# Mutating a minibinder against an AAA-ATPase-like domain

The target was an AAA-ATPase-like domain-containing protein from Erysipelotrichales.

Target sequence: MSAPGVLSEFFDCTKDAKTLFKDTAIMNTEYASARNQYPTIFLSFADCKGRNDDIKISIFYLLRTKMAEYLNLLDNENVDGDLKERYQMIYRALAGETDFTRIQFSIVLMCELLYKVYGKPVILLIDE

Starting binder: MSSADLDFIRKLLFKILKPIYEKNLKILIIIFGKDGDDIFIFFSDDGDFDDVPEDASEFIKELQ

Computed backbone of the complex, before any changes:
Amino acid sequence: MSAPGVLSEFFDCTKDAKTLFKDTAIMNTEYASARNQYPTIFLSFADCKGRNDDIKISIFYLLRTKMAEYLNLLDNENVDGDLKERYQMIYRALAGETDFTRIQFSIVLMCELLYKVYGKPVILLIDE
Amino acid sequence: MSSADLDFIRKLLFKILKPIYEKNLKILIIIFGKDGDDIFIFFSDDGDFDDVPEDASEFIKELQ
């Protein structure tokens, strides 16, 4: 398992990594209390390949797929209508041709959404 | 992934991260490089990140 993948299992509040990290050195440190306490976004670009046009398509697909994981959170009571509208707009735009301006908003919107829903700081893990 | 692809992705990531930093969102960003180089970006506001180290290299070793 890659280092960012291991960190995702450790931090992600939607997972339970008690067995995975039993007997590891981290569980004997002050950081043990952080296990599975944070909303965590894991984005791996390691599989994005090809010439410029192919790599853009891969990046758009990756981002859209990750945003799709959180669509069910848009109805959460702490998510206002403006955030919901912006999230849906960027999500739909990633299915077509778009520019890098829309890409940068996709990650920001995911972070804002998770922060609003979980009330905890967000951990963003990026594997290149 | 080719070296040119990696350079493109790195430039894109820095463009993506700038607005996150400028918005002062409470997030922790950890970026892992192809050659094992780690790029740490810590965004801390007075909050729950006191339990996360500033340098992830030792933290990652302890997860093994």

All structures here were computed rather than measured, so every effect on binding should be read as a prediction.

## Trial 1: K26P

The binder mutation K26P was predicted to boost binding, and it produced the current lead. The starting design could not be placed on the target with confidence. With proline in this loop, just before the binder's strand, a definite arrangement emerged: the ring rested against target Y115 and P121, and the backbone hydrogen-bonded to target V122. Proline restricts backbone motion, so it may have set up the strand for pairing while offering a compact nonpolar surface.

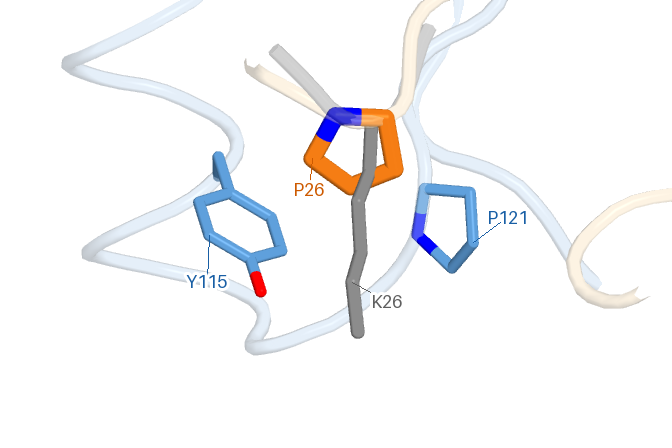
K26P beside target Y115 and P121, with the old side chain in gray, the new one in orange and target residues in blue. In every panel, a dashed line is a polar contact in that particular model; a bond that most other predictions lack is treated as absent in the text.

## Trial 2: L6K, V52P and E62L

Together, L6K, V52P and E62L gave a large predicted loss and were discarded. In the current lead, L6 of the first helix touched target E128, the loop residue V52 met target F11, and E62 of the second helix lay along target A25 and I26, with backbone hydrogen bonds to both. The variant had no reliable placement. Lysine might seem a natural partner for E128, but any benefit was hidden in a combination that could not be taken apart.

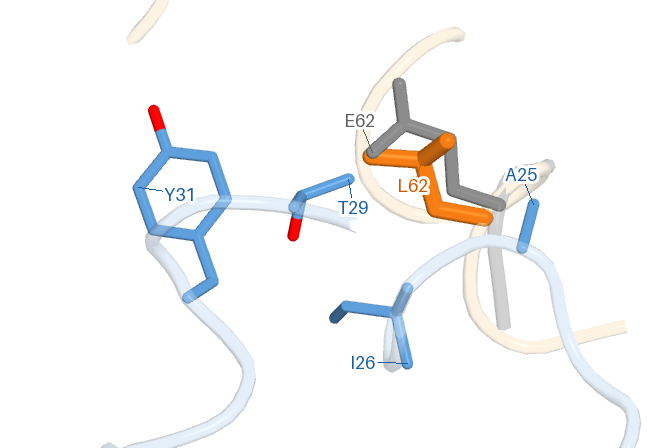
E62L shown with target A25, I26, T29 and Y31.

## Trial 3: I29K

I29K made the binder much less likely to bind, by the model, and was rejected. I29 sat in the binder's strand against target L124, and with lysine there the complex became uncertain. Branched, hydrophobic isoleucine suits both a strand and a leucine neighbor. Lysine probably spoiled that fit by bringing a charge into nonpolar surroundings, where shedding water is costly.

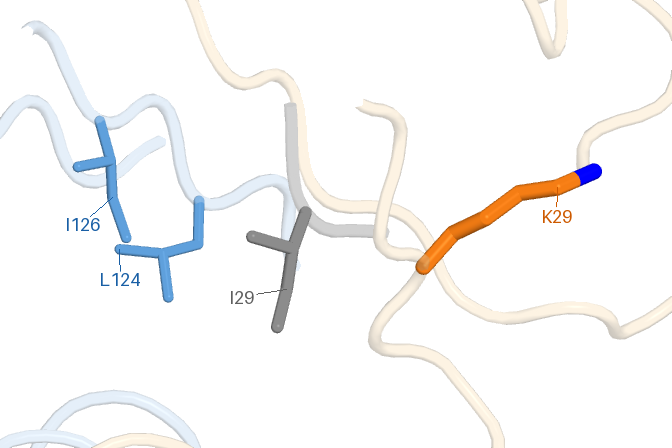
I29K near target L124 and I126, with the variant laid onto the earlier design's pose.

## Trial 4: P53I and F59M

The predicted effect of P53I with F59M was about neutral, so the current lead stayed. Loop residue P53 had touched target Y31, whereas isoleucine found no consistent partner. In the second helix, F59 had contacted target L7, F10, F11 and I26; methionine kept L7 and F10 and reached F21 instead of the others. Binder D48 and F49 also lost contacts. The hydrophobic patch apparently accepted a flexible nonpolar chain in place of a ring.

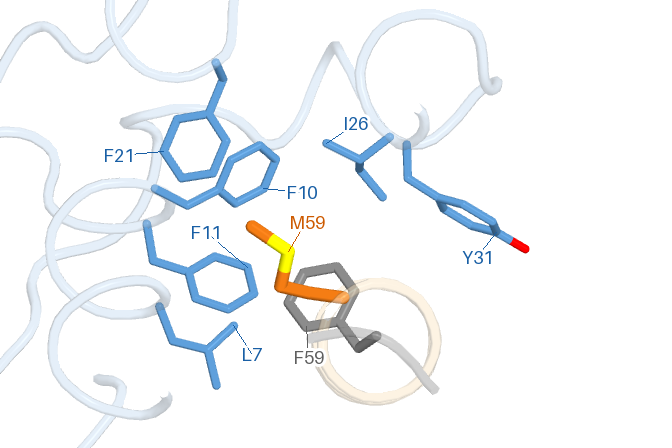
F59M among target L7, F10, F11, F21, I26 and Y31.

## Trial 5: L28M and V52G

The variant carrying L28M and V52G was inferior by the score and was dropped. Strand residue L28 had formed backbone hydrogen bonds with target V122 and L124 and leaned on I123, while binder V52 had met target F11. Afterward, the binder's position was unresolved. Methionine can make the same backbone bonds, whereas glycine removes a side chain and loosens a loop, making V52G the likelier, though unproven, cause.

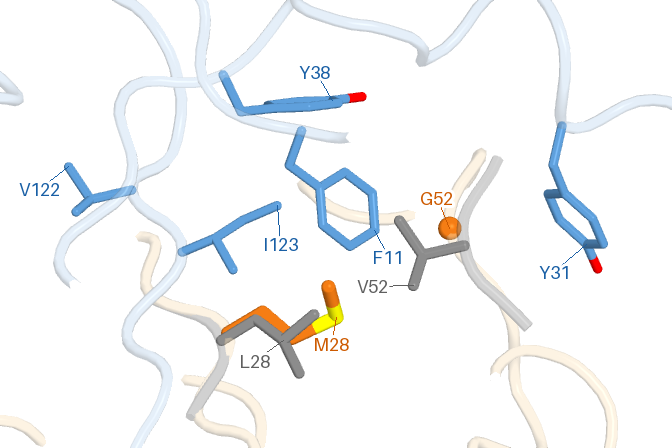
L28M and V52G with target F11, Y31, Y38, V122 and I123.

## Trial 6: L6R and F32D

Combining L6R with F32D was predicted to diminish binding, and neither was kept. Binder L6 had touched target E128. F32, in the binder's strand, had nestled against target A3, P4 and L7 while its backbone bonded to I126 and E128. The variant no longer docked convincingly. Aspartate is a poor substitute for a ring on a nonpolar surface, but L6R may have contributed, since both variants with a positive charge at position 6 lost their placement.

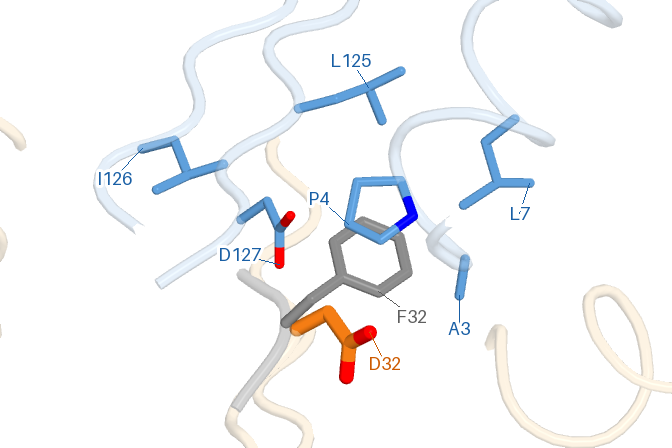
F32D with target A3, P4, L7, L125, I126 and D127.

## Trial 7: L28M, G33S and E62L

L28M, G33S and E62L together brought a predicted gain, and all were carried into the current lead. M28 kept the leucine's strand contacts, and binder S33, like the glycine, only grazed target E128. L62 preserved the contacts with target A25 and I26 and added T29 and Y31, plausibly because leucine suits that largely nonpolar surface. Binder K34 and D48 gained backbone hydrogen bonds to target E128 and Y38, respectively, although binder D51 no longer rested against Y38.

No single mutation could be credited. Still, L28M and E62L were tolerated here, which shifted suspicion for trials 2 and 5 toward the mutations at positions 6 and 52.

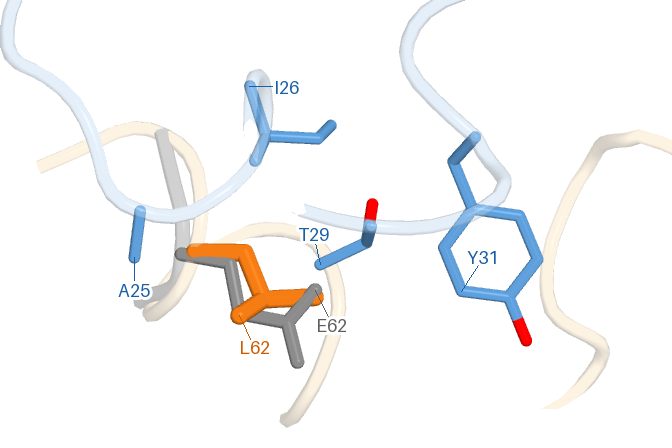
E62L next to target A25, I26, T29 and Y31.

## Trial 8: P19V, D51S and P53W

For P19V, D51S and P53W, the predicted effect was strongly negative, and the set was discarded. In the first helix, V19 kept the proline's contact with target V108 but lost F105. Loop residue D51 had hydrogen-bonded to target S33 and Y38 and touched A34, and binder P53 had met target Y31; neither replacement held a lasting contact. Binder L13, I20 and L25 lost contacts too, while I27 gained one. Losing the aspartate's polar anchor may have mattered, although it was not tested alone.

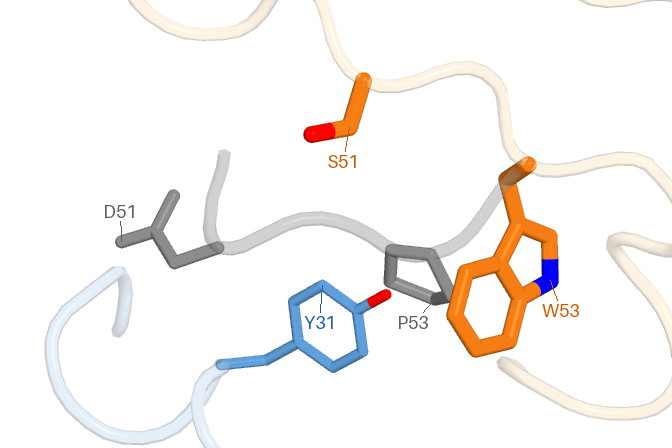
D51S and P53W near target Y31, with the old binder laid onto the new pose.

## Trial 9: P19E

With P19E, the binder was more likely to bind, by the model, and this variant became the current lead. Glutamate retained target V108 but gave up F105 in this structure. Binder L12 and K15 gained target Q104, while F8, L12 and L13 lost contacts with target I55, I59 and F45, respectively. These exchanges did not clearly explain the gain. Glutamate favors helices more than proline or valine does, so a more regular first helix was one possibility.

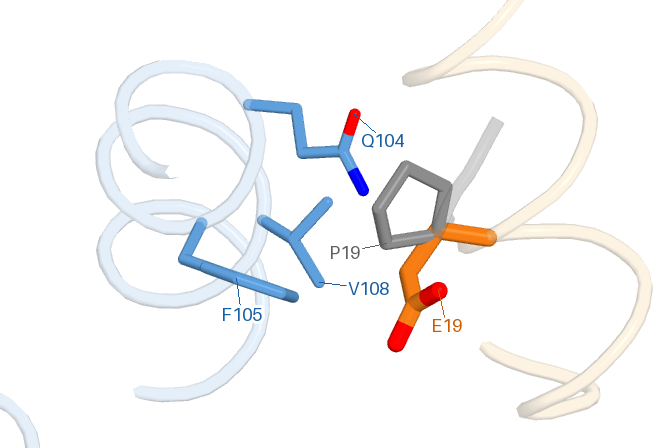
P19E beside target Q104, F105 and V108.

## Trial 10: Q64N

Q64N left predicted binding essentially unchanged and was not adopted. The binder's final residue had only brushed target T24, and the shorter asparagine had no regular partner. Elsewhere, binder D51 gained a hydrogen bond to the backbone of target A34. A marginal contact at the chain's end seemed to contribute little.

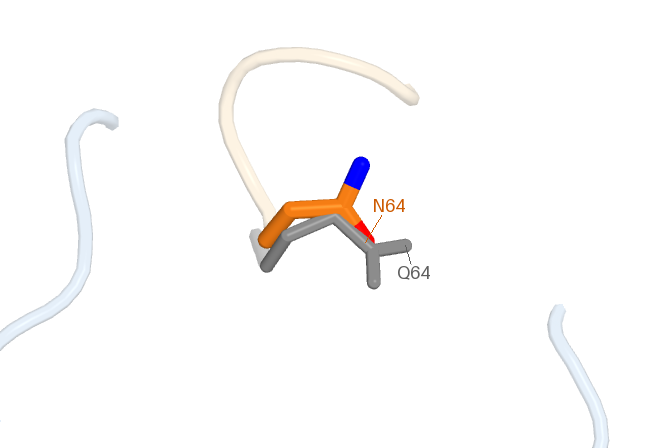
Q64N, with no target residue close enough to be drawn.

## Trial 11: I60L

By the score, I60L was on a par with the current lead, which stayed in place. In the second helix, isoleucine had touched target A3, and leucine reached both A3 and L7. These similarly sized hydrophobic residues appeared interchangeable here, and the added contact brought no evident advantage.

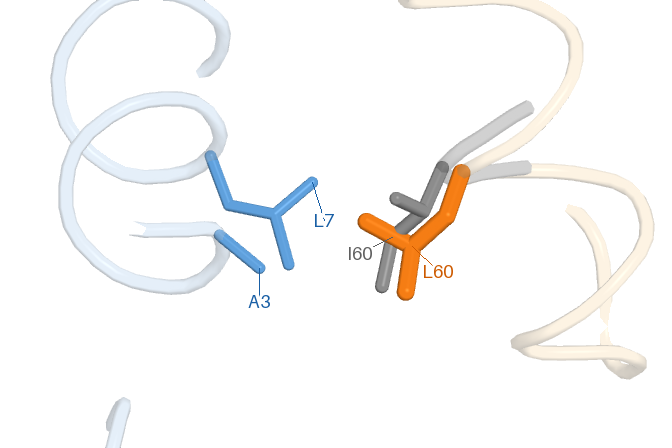
I60L against target A3 and L7.

## Trial 12: L62I

The model found the binder about as likely to bind with L62I, and leucine was retained. Isoleucine lost the backbone hydrogen bonds to target A25 and I26, touching only L7 and I26 instead of A25, I26, T29 and Y31. Binder F59 and L63 both lost target F10, and F59 also lost I26, while binder E58 gained a hydrogen bond to target Y31. The second helix apparently had more than one acceptable seating.

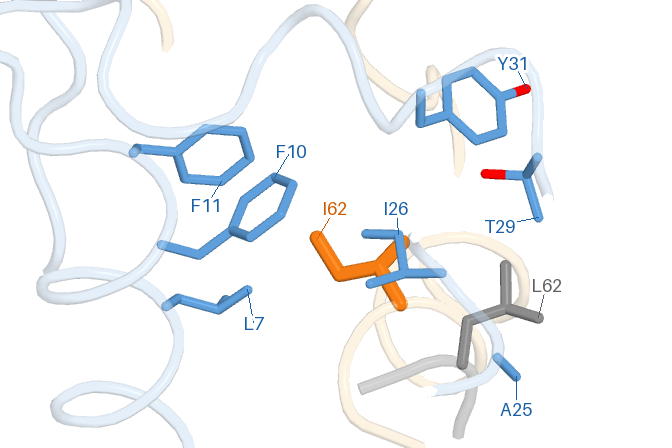
L62I with target L7, F10, F11, A25, I26, T29 and Y31.

## Trial 13: I9L

I9L gave neither a predicted gain nor a loss and was set aside. In the first helix, isoleucine had contacted target F45 and I55. Leucine kept F45 and traded I55 for E128, while binder M1 picked up I55. Hydrophobic character seemed to matter more here than where the side chain branched.

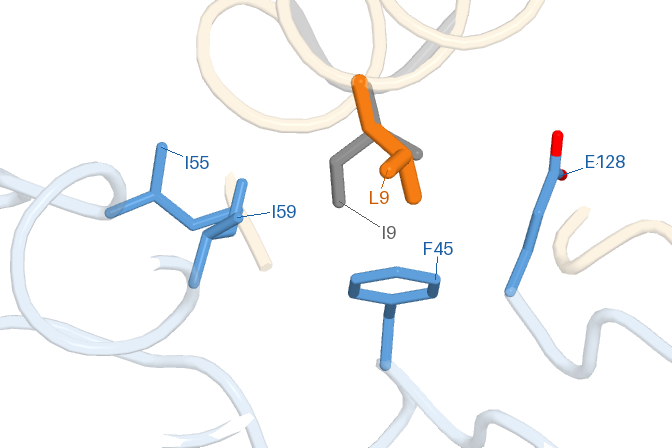
I9L among target F45, I55, I59 and E128.

## Trial 14: I27V and A56I

The pair I27V and A56I was predicted to boost binding greatly, and both entered the current lead. In the strand, the smaller valine kept the contacts with target C111 and V122. In the second helix, A56 had lacked a consistent partner, and isoleucine just reached target L7. Binder F8 gained target I103, while M28 lost target I123 and L62 lost target T29 and Y31.

Such modest changes did not account for so large a gain. Valine may have fitted more comfortably, or isoleucine may have improved the binder's own core, but neither was tested alone.

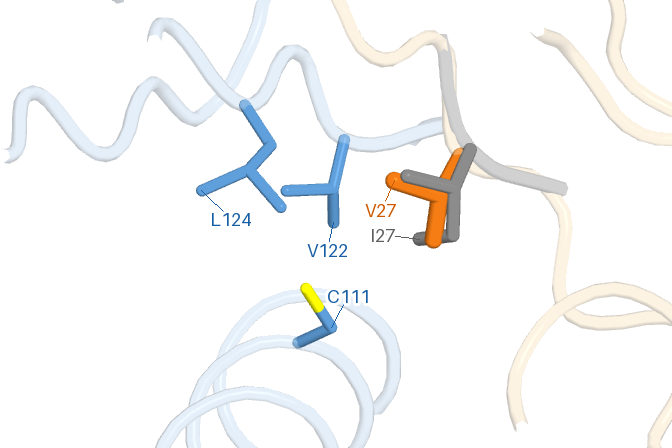
I27V beside target C111, V122 and L124.

## Trial 15: K34P

K34P had little predicted effect and was not carried forward. Proline in this loop still touched target E128 but lost the lysine's backbone hydrogen bond to it, consistent with proline having no amide hydrogen to donate. Binder M1 gained target F45, and F8 lost target I103. Neither that bond nor the lysine's charge appeared essential.

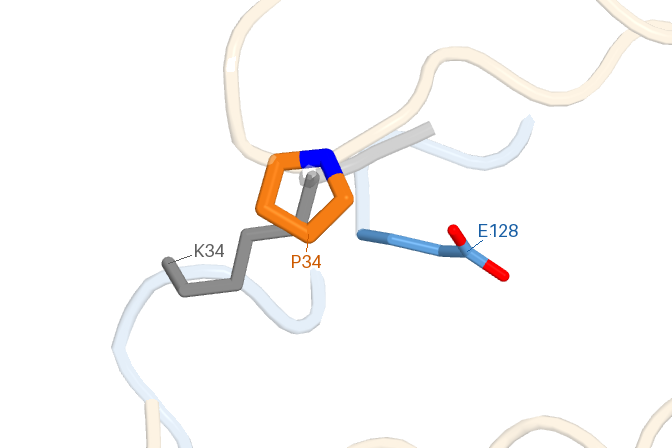
K34P next to target E128.

## Trial 16: S33T and P53R

A predicted loss followed S33T with P53R, so the current lead stood. Threonine made fuller contact with target E128 than serine had, but arginine gave up the proline's contact with target Y31. Binder F49, V52 and F8 lost target V122, Y38 and I103, respectively, while M28 regained I123. Arginine may have unsettled its loop. However, the variant with P53I had lost Y31 without penalty, so that contact alone was an unlikely explanation.

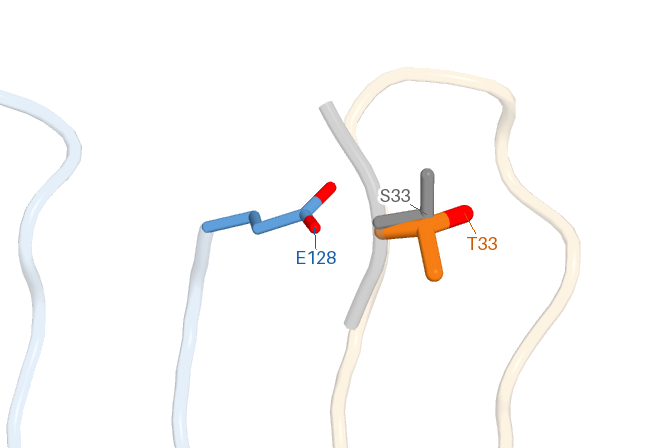
S33T next to target E128.

## Trial 17: L63E

L63E was inferior by the score and was rejected. Near the end of the second helix, leucine had fitted among target V6, F10, F21 and I26, of which glutamate kept only V6. Binder F59, I60 and F8 also lost target Y31, L7 and I103, respectively. A carboxylate is poorly suited to such a hydrophobic pocket, and it probably weakened the seating of the whole helix.

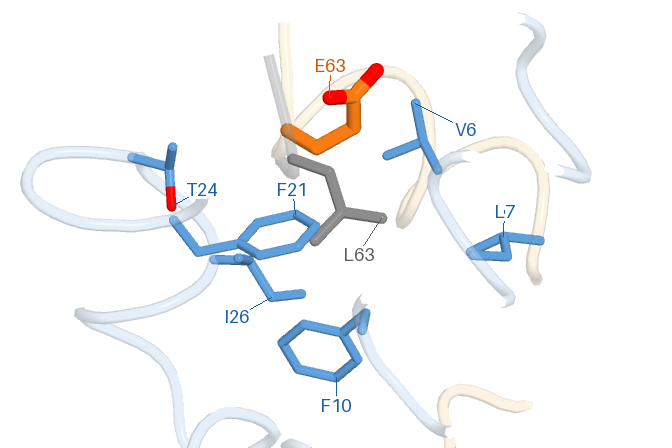
L63E with target V6, L7, F10, F21, T24 and I26.

## Trial 18: K23M and F49W

K23M with F49W left the binder less likely to bind, by the model, and neither was kept. Methionine in the first helix touched target V108, just as lysine had. In the loop, tryptophan retained the phenylalanine's contacts with target Y38, P121 and I123 but lost V122, and binder F8 again lost target I103. The larger ring may have fitted less well, though the loss of the lysine's charge could not be excluded.

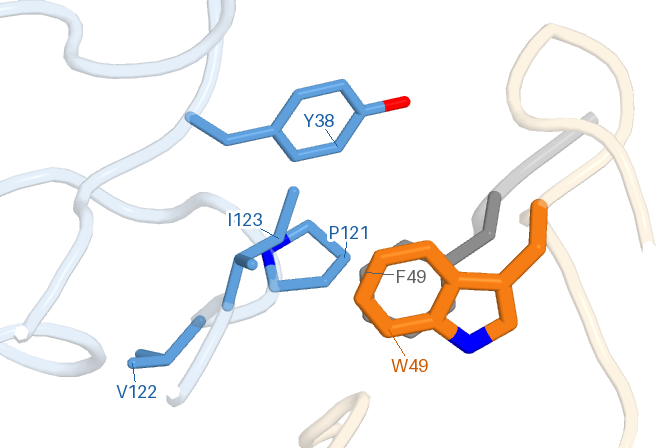
F49W among target Y38, P121, V122 and I123.

## The final design and what the predictions favor

The best design came from trial 14 and carried P19E, K26P, I27V, L28M, G33S, A56I and E62L. It was far superior to the start by the score, with a confidently modeled interface.

Final binder: MSSADLDFIRKLLFKILKEIYEKNLPVMIIIFSKDGDDIFIFFSDDGDFDDVPEDISEFIKLLQ

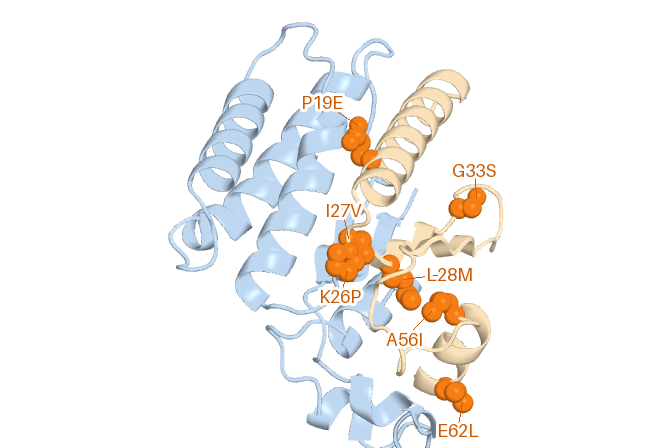
The whole final complex, with the target in pale blue, the binder in pale orange and side chains that differ from the start as orange spheres.

The predictions favored a binder strand paired with the target's strand, with backbone hydrogen bonds from binder P26, M28, I30 and F32 running along target V122, L124, I126 and E128. Proline suited position 26, and the strand's side chains were nonpolar: valine at 27 by target C111, isoleucine at 29 against L124, and phenylalanine at 32 against A3, P4 and L7.

Both helices also offered hydrophobic faces. Binder F8, I9, L12 and I16 covered target F45, I55, I59, I103 and I107, and glutamate was preferred to proline at position 19. Binder F59, I60, L62 and L63 covered the patch around target L7, F10, F21 and I26, where similar nonpolar replacements were tolerated. In the loop, the favored designs kept F49 by target Y38 and I123, V52 by F11, and D51 hydrogen-bonded to target S33 and Y38. Binder R10 formed a salt bridge with target E128, though it was never varied.

The clearest thing to avoid was charge at the hydrophobic positions 29 and 63. With less certainty, since these mutations came in combinations, the predictions also disfavored charge at 6 and 32, tryptophan at 49, serine at 51, and glycine or proline at 52.